# A minibinder against the isoleucine loop of a putative archaeal zinc protease

An isoleucine in a surface loop stood out at this site, where side chains from two helices of the starting binder converged on it. A short helix and neighbouring strands completed the site. The target was a putative ATP-dependent zinc protease domain-containing protein from a Candidatus Aenigmatarchaeota archaeon, and the binder was a 69-residue minibinder. All structures and effects on binding described here were computed rather than measured.

Target sequence: MAKTVVGITESVTIIAGKNVKTYAVFDTGARLTSIDIKLAGEAQVGPIIRTTKVKNPSLKVKTTRPVVLIKVRIKGKVYECEANIQDRSHMTAPMIIGRNVIAGNFIVDASKNLKKFNEMRRLKGMPESHGIRRIADFSGGKGTKK

Starting binder: MMTKEEIIEKLMEAYAYAVKIGNPDLATRVLAAFVKALDGMDAGKEFQEIMEKAKKLGVDLTKPPEQLQ

Predicted starting complex, target first:
């Protein structure tokens, strides 16, 4: 079997104009790998080979994003893939690895590196716990929401 | 004056230049403006700042790309 097990997040290295190490989330819900604008600029990825339209729960319209061809080192092995570039400054990680890399190469164990993943979420400026909308609460009588 | 398509094309040229000279700040600024323009947002201020920065580095990116070696 050739598939490598990865956690929900792993440290990876973008290999481009400059080699840049970052944490990436392995996102089986994303078709295409994605990198943050600042990360892309730091690694000096390119050239831009096309654009792609992405429909998200956007407030208004679909978004169009540039696409580059990158190399990424994951667990000691290098993968070449297309990646879109977008503003990910408000997201858990500056990079996600999508199905274009996961399929055929990785099995994602969502329990692996979960502590690091949760730490990344906290450091991303989760505002003072405004996530008050917890619906799934235990009936254990522990504190209420809020 | 400049169409959205012209701005986008010039931003692609600027990005190639920023990567060529190894300037990650310029590269980041160009990508941010490029993404903004592709989304149909007004990136005119960012575009002007980028053209001015390139000109201070000695390259007039409003001209054909022969200058980009």
């Amino acid at each position: 079997m050739a598939k490598t097990v990865v956690g929900i997040t792993e440290s990876v290295t973008i290999i481009a104009g400059k080699n840049v190490k970052t944490y990436a989330v392995f996102d089986t819900g994303a078709r295409l790998t994605s990198i943050d604008i600042k990360l892309a600029g730091e690694a000096q990825v390119g050239p831009i080979i096309r654009t792609t339209k992405v429909k998200n729960p956007s407030l208004k319209v679909k978004t169009t994003r540039p696409v580059v061809l990158i190399k990424v080192r994951i667990k000691g092995k290098v993968y070449e893939c297309e990646a879109n570039i977008q503003d990910r400054s408000h997201m858990t990680a500056p990079m996600i690895i999508g199905r274009n890399v996961i399929a055929g190469n990785f099995i994602v164990d969502a329990s692996k590196n979960l502590k690091k993943f949760n730490e990344m979420r906290r450091l991303k400026g989760m505002p003072e716990s405004h996530g008050i909308r917890r619906i799934a609460d235990f009936s254990g009588g522990k504190g209420t929401k809020k | 004056m400049m169409t959205k398509e012209e701005i986008i094309e010039k931003l692609m040229e600027a990005y190639a230049y920023a990567v060529k000279i190894g300037n990650p700040d310029l590269a980041t600024r160009v990508l941010a403006a490029f993404v903004k323009a592709l989304d149909g947002m007004d990136a005119g201020k960012e575009f002007q700042e980028i053209m001015e920065k390139a000109k201070k580095l000695g390259v007039d990116l409003t001209k054909p790309p022969e200058q980009l070696q």

On binder helix 1, M12 and Y15 lay against that isoleucine, target I48. Y15 also touched target V45 and hydrogen-bonded to its backbone, while V19 met target Q44. Binder helix 2 ran from the target helix (K38 to E42) to the strand holding T64 and P66, with F34 reaching both I48 and P66. Every mutant was made from the best design so far, and all mutations were in the binder.

## Helix 2 against the target helix

T28I improved predicted binding. The threonine had touched target K38; isoleucine kept that contact and added target G41, which binder A27 now met too. A larger nonpolar side chain probably covered this face of the target helix better. T28I was carried forward.

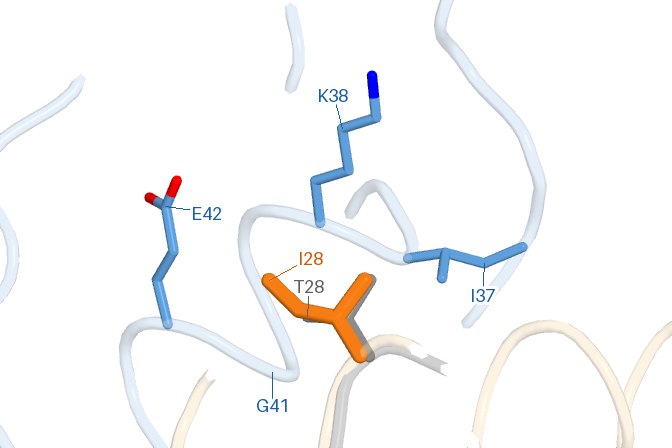
T28I beside target I37, K38, G41 and E42, with the old side chain gray, the new one orange and target residues blue. Here and below, any dashes link polar atoms that lie close in one sampled model; the text counts only contacts that most of the models share.

P24R with L31M sharply reduced predicted binding. At the start of helix 2, arginine settled against target E42, which proline had only grazed. Methionine kept target I85 but exchanged A40 for I37. Binder M12 and Y15 both lost target I48, suggesting a shift that either mutation could have caused.

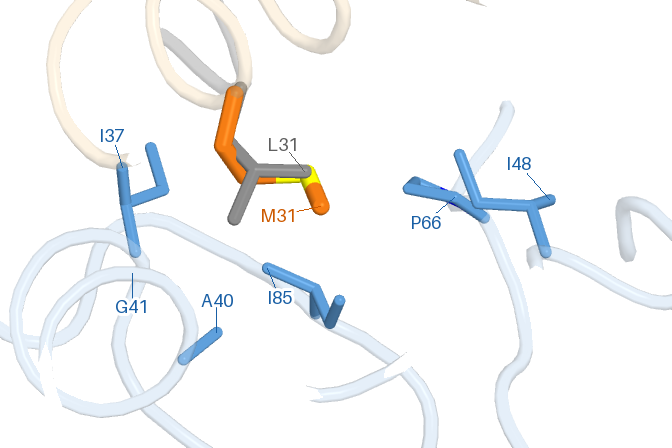
L31M among target I37, A40, I48 and I85.

L31V alone also greatly reduced predicted binding. Valine likewise traded target A40 for I37, while binder A27 lost target G41 and V35 lost target I37. Leucine's shape seemed to seat the helix better than the shorter, β-branched valine did.

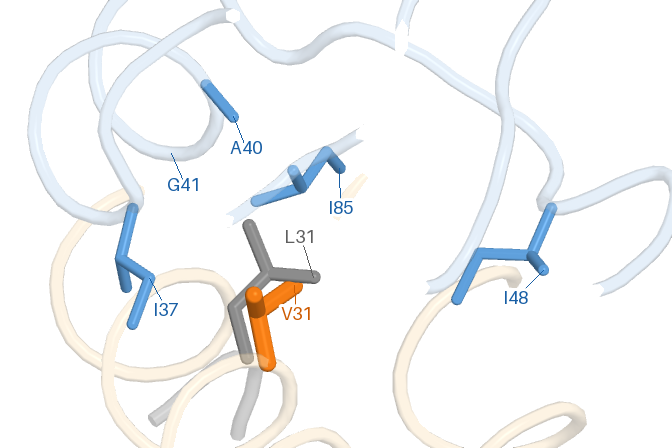
L31V with target I37, A40, G41 and I85.

## Helix 1 and the following turn at the target loop

Y15G cut predicted binding severely. Glycine removed both the ring that had covered target V45 and I48 and the hydroxyl available to the V45 backbone. The binder could no longer be placed reliably.

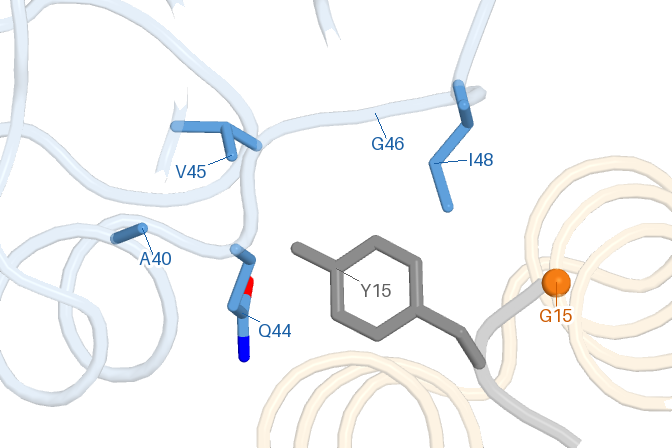
Y15G near target Q44, V45, G46 and I48.

With Y15Q and L31M together, predicted binding was again much reduced. No dependable arrangement emerged, so the new contacts were unknown. Glutamine can form hydrogen bonds but lacks tyrosine's broad ring, a plausible cost, though L31M may have contributed.

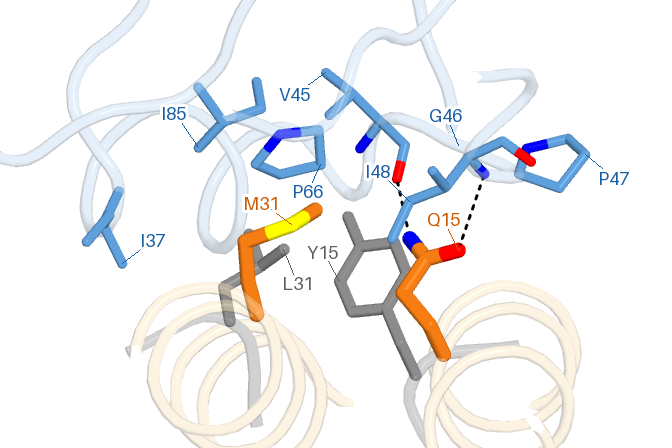
Y15Q and L31M with target I37, V45, I48 and I85.

G22Q plus P24L reduced predicted binding. In the turn between the binder helices, glutamine only brushed target Q44. Leucine made firmer contact than proline with target K18, E42 and Q44, but binder A27 lost target G41. Extra contact at this edge did not make the pair favorable.

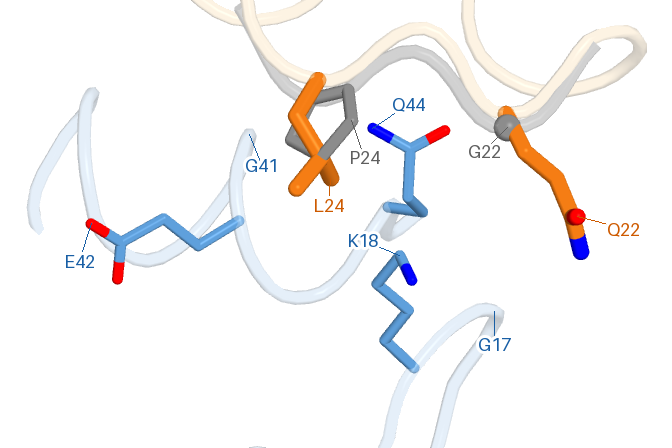
P24L and G22Q near target K18, E42 and Q44.

Combining Y15K with P24H brought a large reduction in predicted binding. The binder's placement became uncertain. A charged, flexible lysine was probably a poor substitute for a ring over target V45 and I48, although the histidine's effect could not be separated.

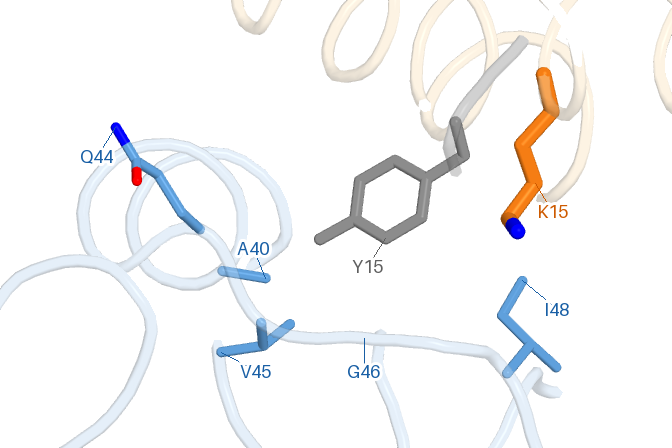
Y15K beside target Q44, V45 and I48.

## Both helices around target I37 and I48

A32Y with T62S improved predicted binding. On helix 2, alanine had hardly reached target I37, whereas tyrosine rested against it. Binder position 62, in a loop, had no consistent target contact before or after, and binder L38 lost target P66. Covering the hydrophobic I37 was the likelier benefit, but neither mutation was tested alone. Both joined T28I in the best design so far.

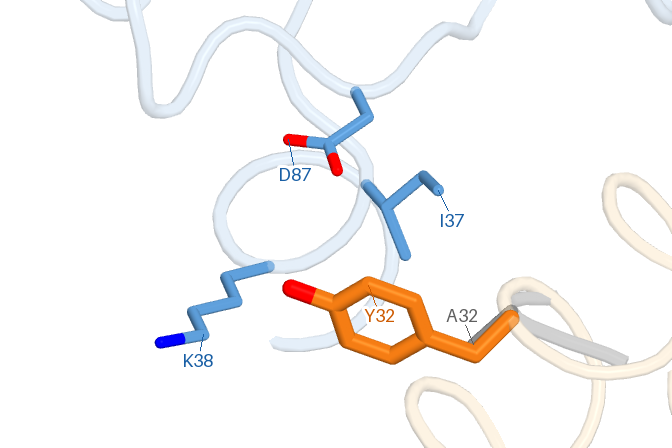
A32Y with target I37, K38 and D87.

The Y15V and I28W mutant showed strongly reduced predicted binding and gave no trustworthy complex. Valine could not supply tyrosine's side-chain hydrogen bond to target V45, and tryptophan may have been too bulky beside target K38 and G41.

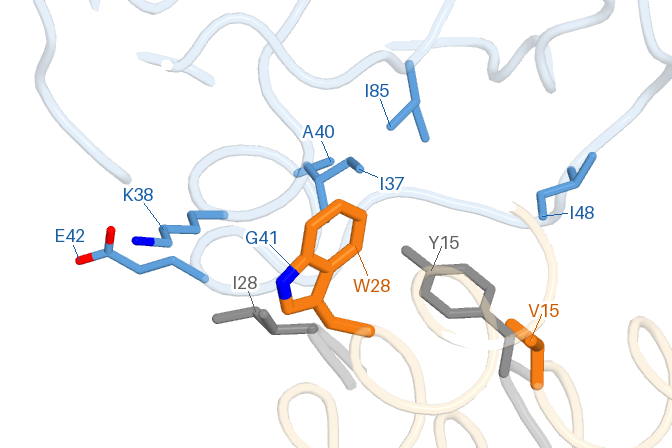
I28W and Y15V, laid onto the earlier design's pose, near target K38, G41 and I48.

A16N, on helix 1, reduced predicted binding by a wide margin. Alanine had made no lasting target contact, and asparagine only skimmed target P47, while binder V35 lost target R65. An amide brought to the interface without a hydrogen-bond partner might explain the cost.

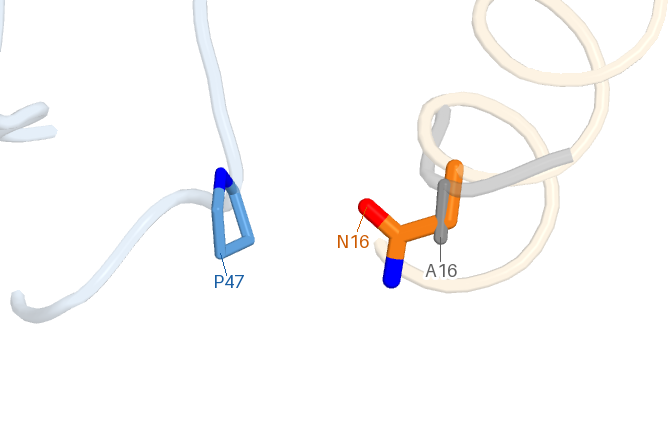
A16N beside target P47.

Y15G, repeated on the updated design, again greatly reduced predicted binding. The complex was poorly defined, so the added tyrosine at binder position 32 evidently could not make up for the one at target V45 and I48.

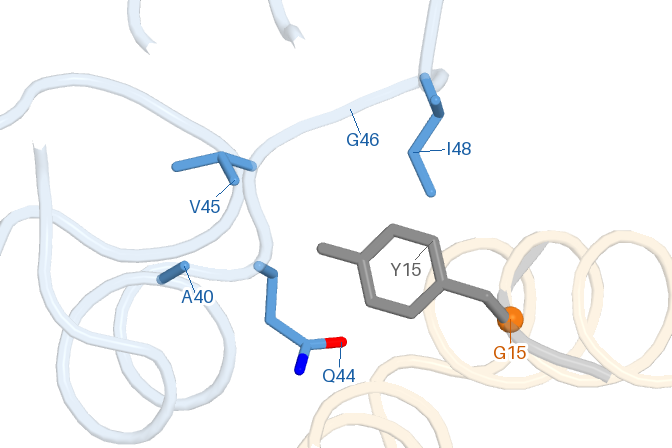
Y15G, laid onto the earlier design's pose, with target V45, G46 and I48.

## Along helix 2 and its preceding turn

After P24L and I28D, predicted binding fell steeply, and no reliable binding mode remained. Although target K38 offered an opposite charge, aspartate removed the nonpolar surface that had lain against K38 and G41. That may have mattered, as may the loss of the proline.

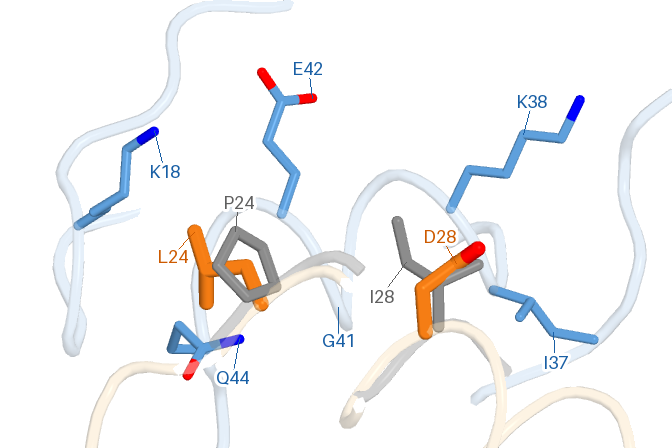
P24L and I28D, laid onto the earlier design's pose, near target K38, G41, E42 and Q44.

L38Y left predicted binding much reduced. Toward the far end of helix 2, leucine had contacted target T64 and R65, but tyrosine retained only T64. The longer, rigid ring apparently fitted this strand less well.

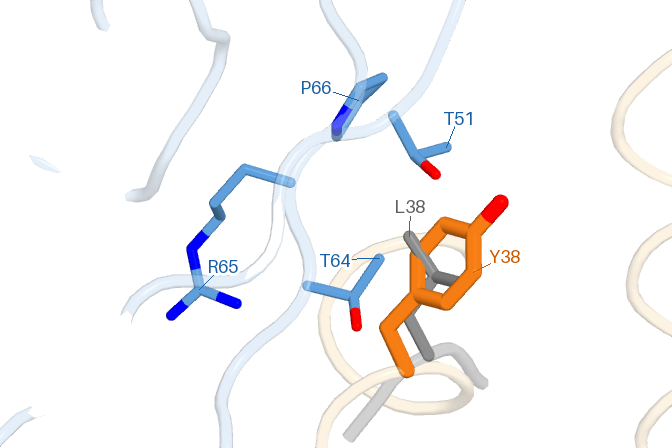
L38Y with target T51, T64, R65 and P66.

P24F by itself severely reduced predicted binding and left the binder's position unresolved. Proline had only grazed target G41, E42 and Q44, so lost contacts explained little. Its compact ring may have suited the start of the helix, consistent with the poorer results of the paired mutants that replaced it.

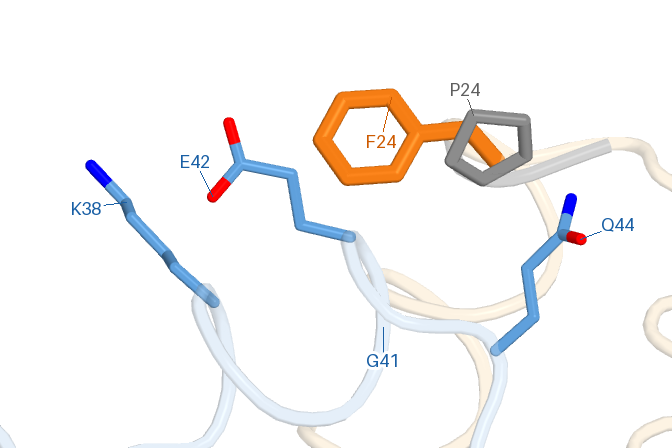
P24F near target K38, G41, E42 and Q44.

G22A reduced predicted binding. Both residues made only marginal contact with target Q44, which did not explain the difference. The binder turn may favor backbone angles most accessible to glycine, an inference that also fitted the mutant containing G22Q.

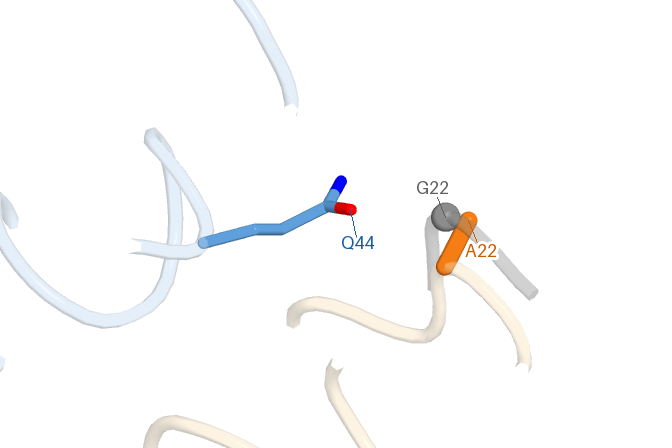
G22A beside target Q44.

With F34L, predicted binding improved. Phenylalanine had spanned target I48 and P66, while leucine touched only P66. Binder L38 regained target P66, and V35 lost target R65. The smaller side chain perhaps let helix 2 settle differently, though the contacts gave no clear reason for the gain. F34L was kept.

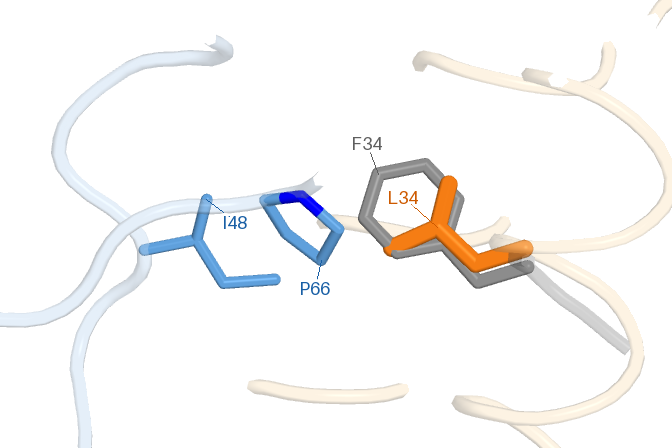
F34L with target I48 and P66.

## The target loop from Q44 to I48

Y15F paired with P24K reduced predicted binding. Phenylalanine preserved the contacts with target V45 and I48 but lost the hydrogen bond, and lysine leaned against target E42. The loss was milder than in mutants lacking a ring at position 15, suggesting that the ring did much of the work. The hydroxyl's share could not be separated from the effect of P24K.

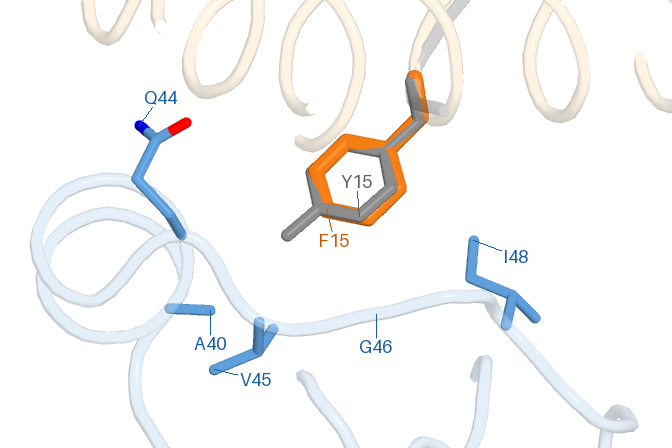
Y15F near target Q44, V45, G46 and I48.

M12I together with A16N improved predicted binding. Isoleucine maintained methionine's contact with target I48. Unlike alanine, asparagine lay against target P47 and hydrogen-bonded to the I48 backbone. Binder V19 gained target V45, while L38 lost target P66. A16N alone had been strongly unfavorable, so its surroundings seemed decisive: M12I, one helical turn away, or the intervening F34L may have let the amide reach a partner. M12I was never tested alone, and both mutations were carried forward.

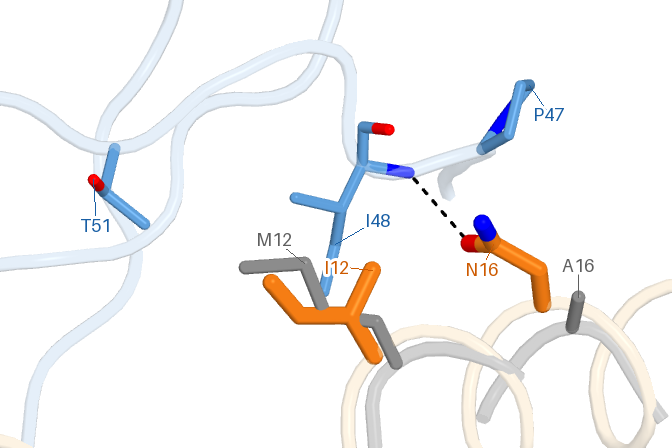
M12I and A16N with target P47, I48 and T51.

N23S with K53S left predicted binding essentially unchanged. In the binder turn, S23 formed a backbone hydrogen bond to target Q44, which asparagine had only brushed. Position 53, on binder helix 3, had no persistent target contact with either side chain. The added bond brought no evident net benefit, and the pair was not kept.

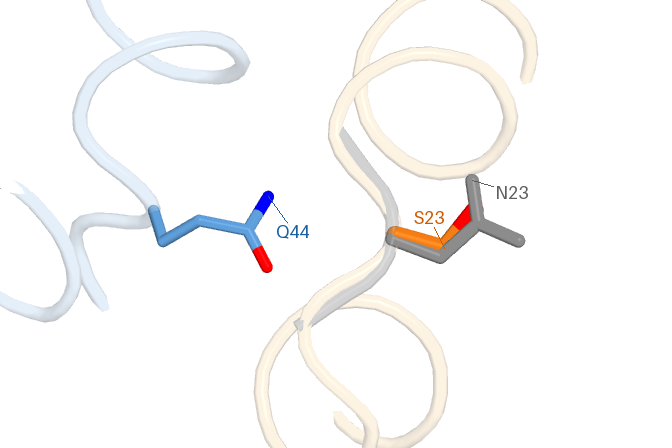
N23S beside target Q44.

## The whole interface

The best design overall carried M12I, A16N, T28I, A32Y, F34L and T62S. Its predicted binding was greatly improved over the start, and its interface was modelled with confidence.

Final binder: MMTKEEIIEKLIEAYNYAVKIGNPDLAIRVLYALVKALDGMDAGKEFQEIMEKAKKLGVDLSKPPEQLQ

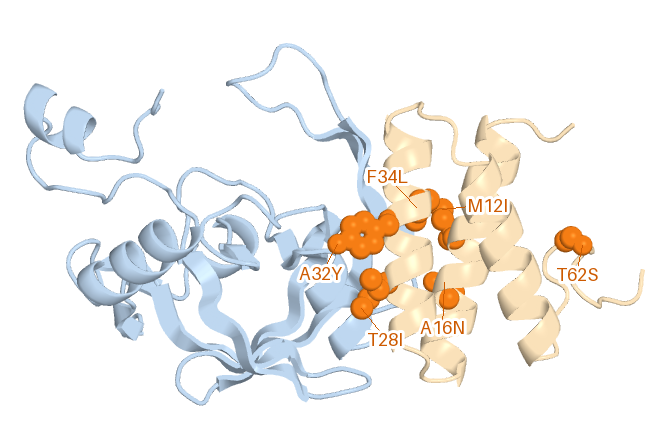
The final complex, with the target pale blue, the binder pale orange and side chains that differ from the start as orange spheres.

At the target loop, the predictions favored a binder that covered the nonpolar side chains and hydrogen-bonded to the backbone. Binder Y15 did both, covering target V45 and I48 and bonding to V45, with aliphatic I12 and V19 on either side. N16 added a bond to the target I48 backbone, but only in the design that also held I12 and L34.

Along helix 2, the predictions favored hydrophobic side chains of particular sizes: isoleucine at 28 against target K38 and G41, leucine at 31 against target I37 and I85, and leucine at 34 and 38 along the target strand from T64 to P66. Binder Y32 and V35 further covered target I37. Binder D39 formed a salt bridge with target R65, although it was never varied.

The predictions argued against removing the ring at binder position 15, shortening L31 to valine, enlarging L38 to tyrosine, or introducing an amide at 16 without a partner. Aspartate and tryptophan at 28 also fared badly, though only tested in pairs. At the turn, the predictions favored keeping G22 and P24, even where a replacement touched more of the target.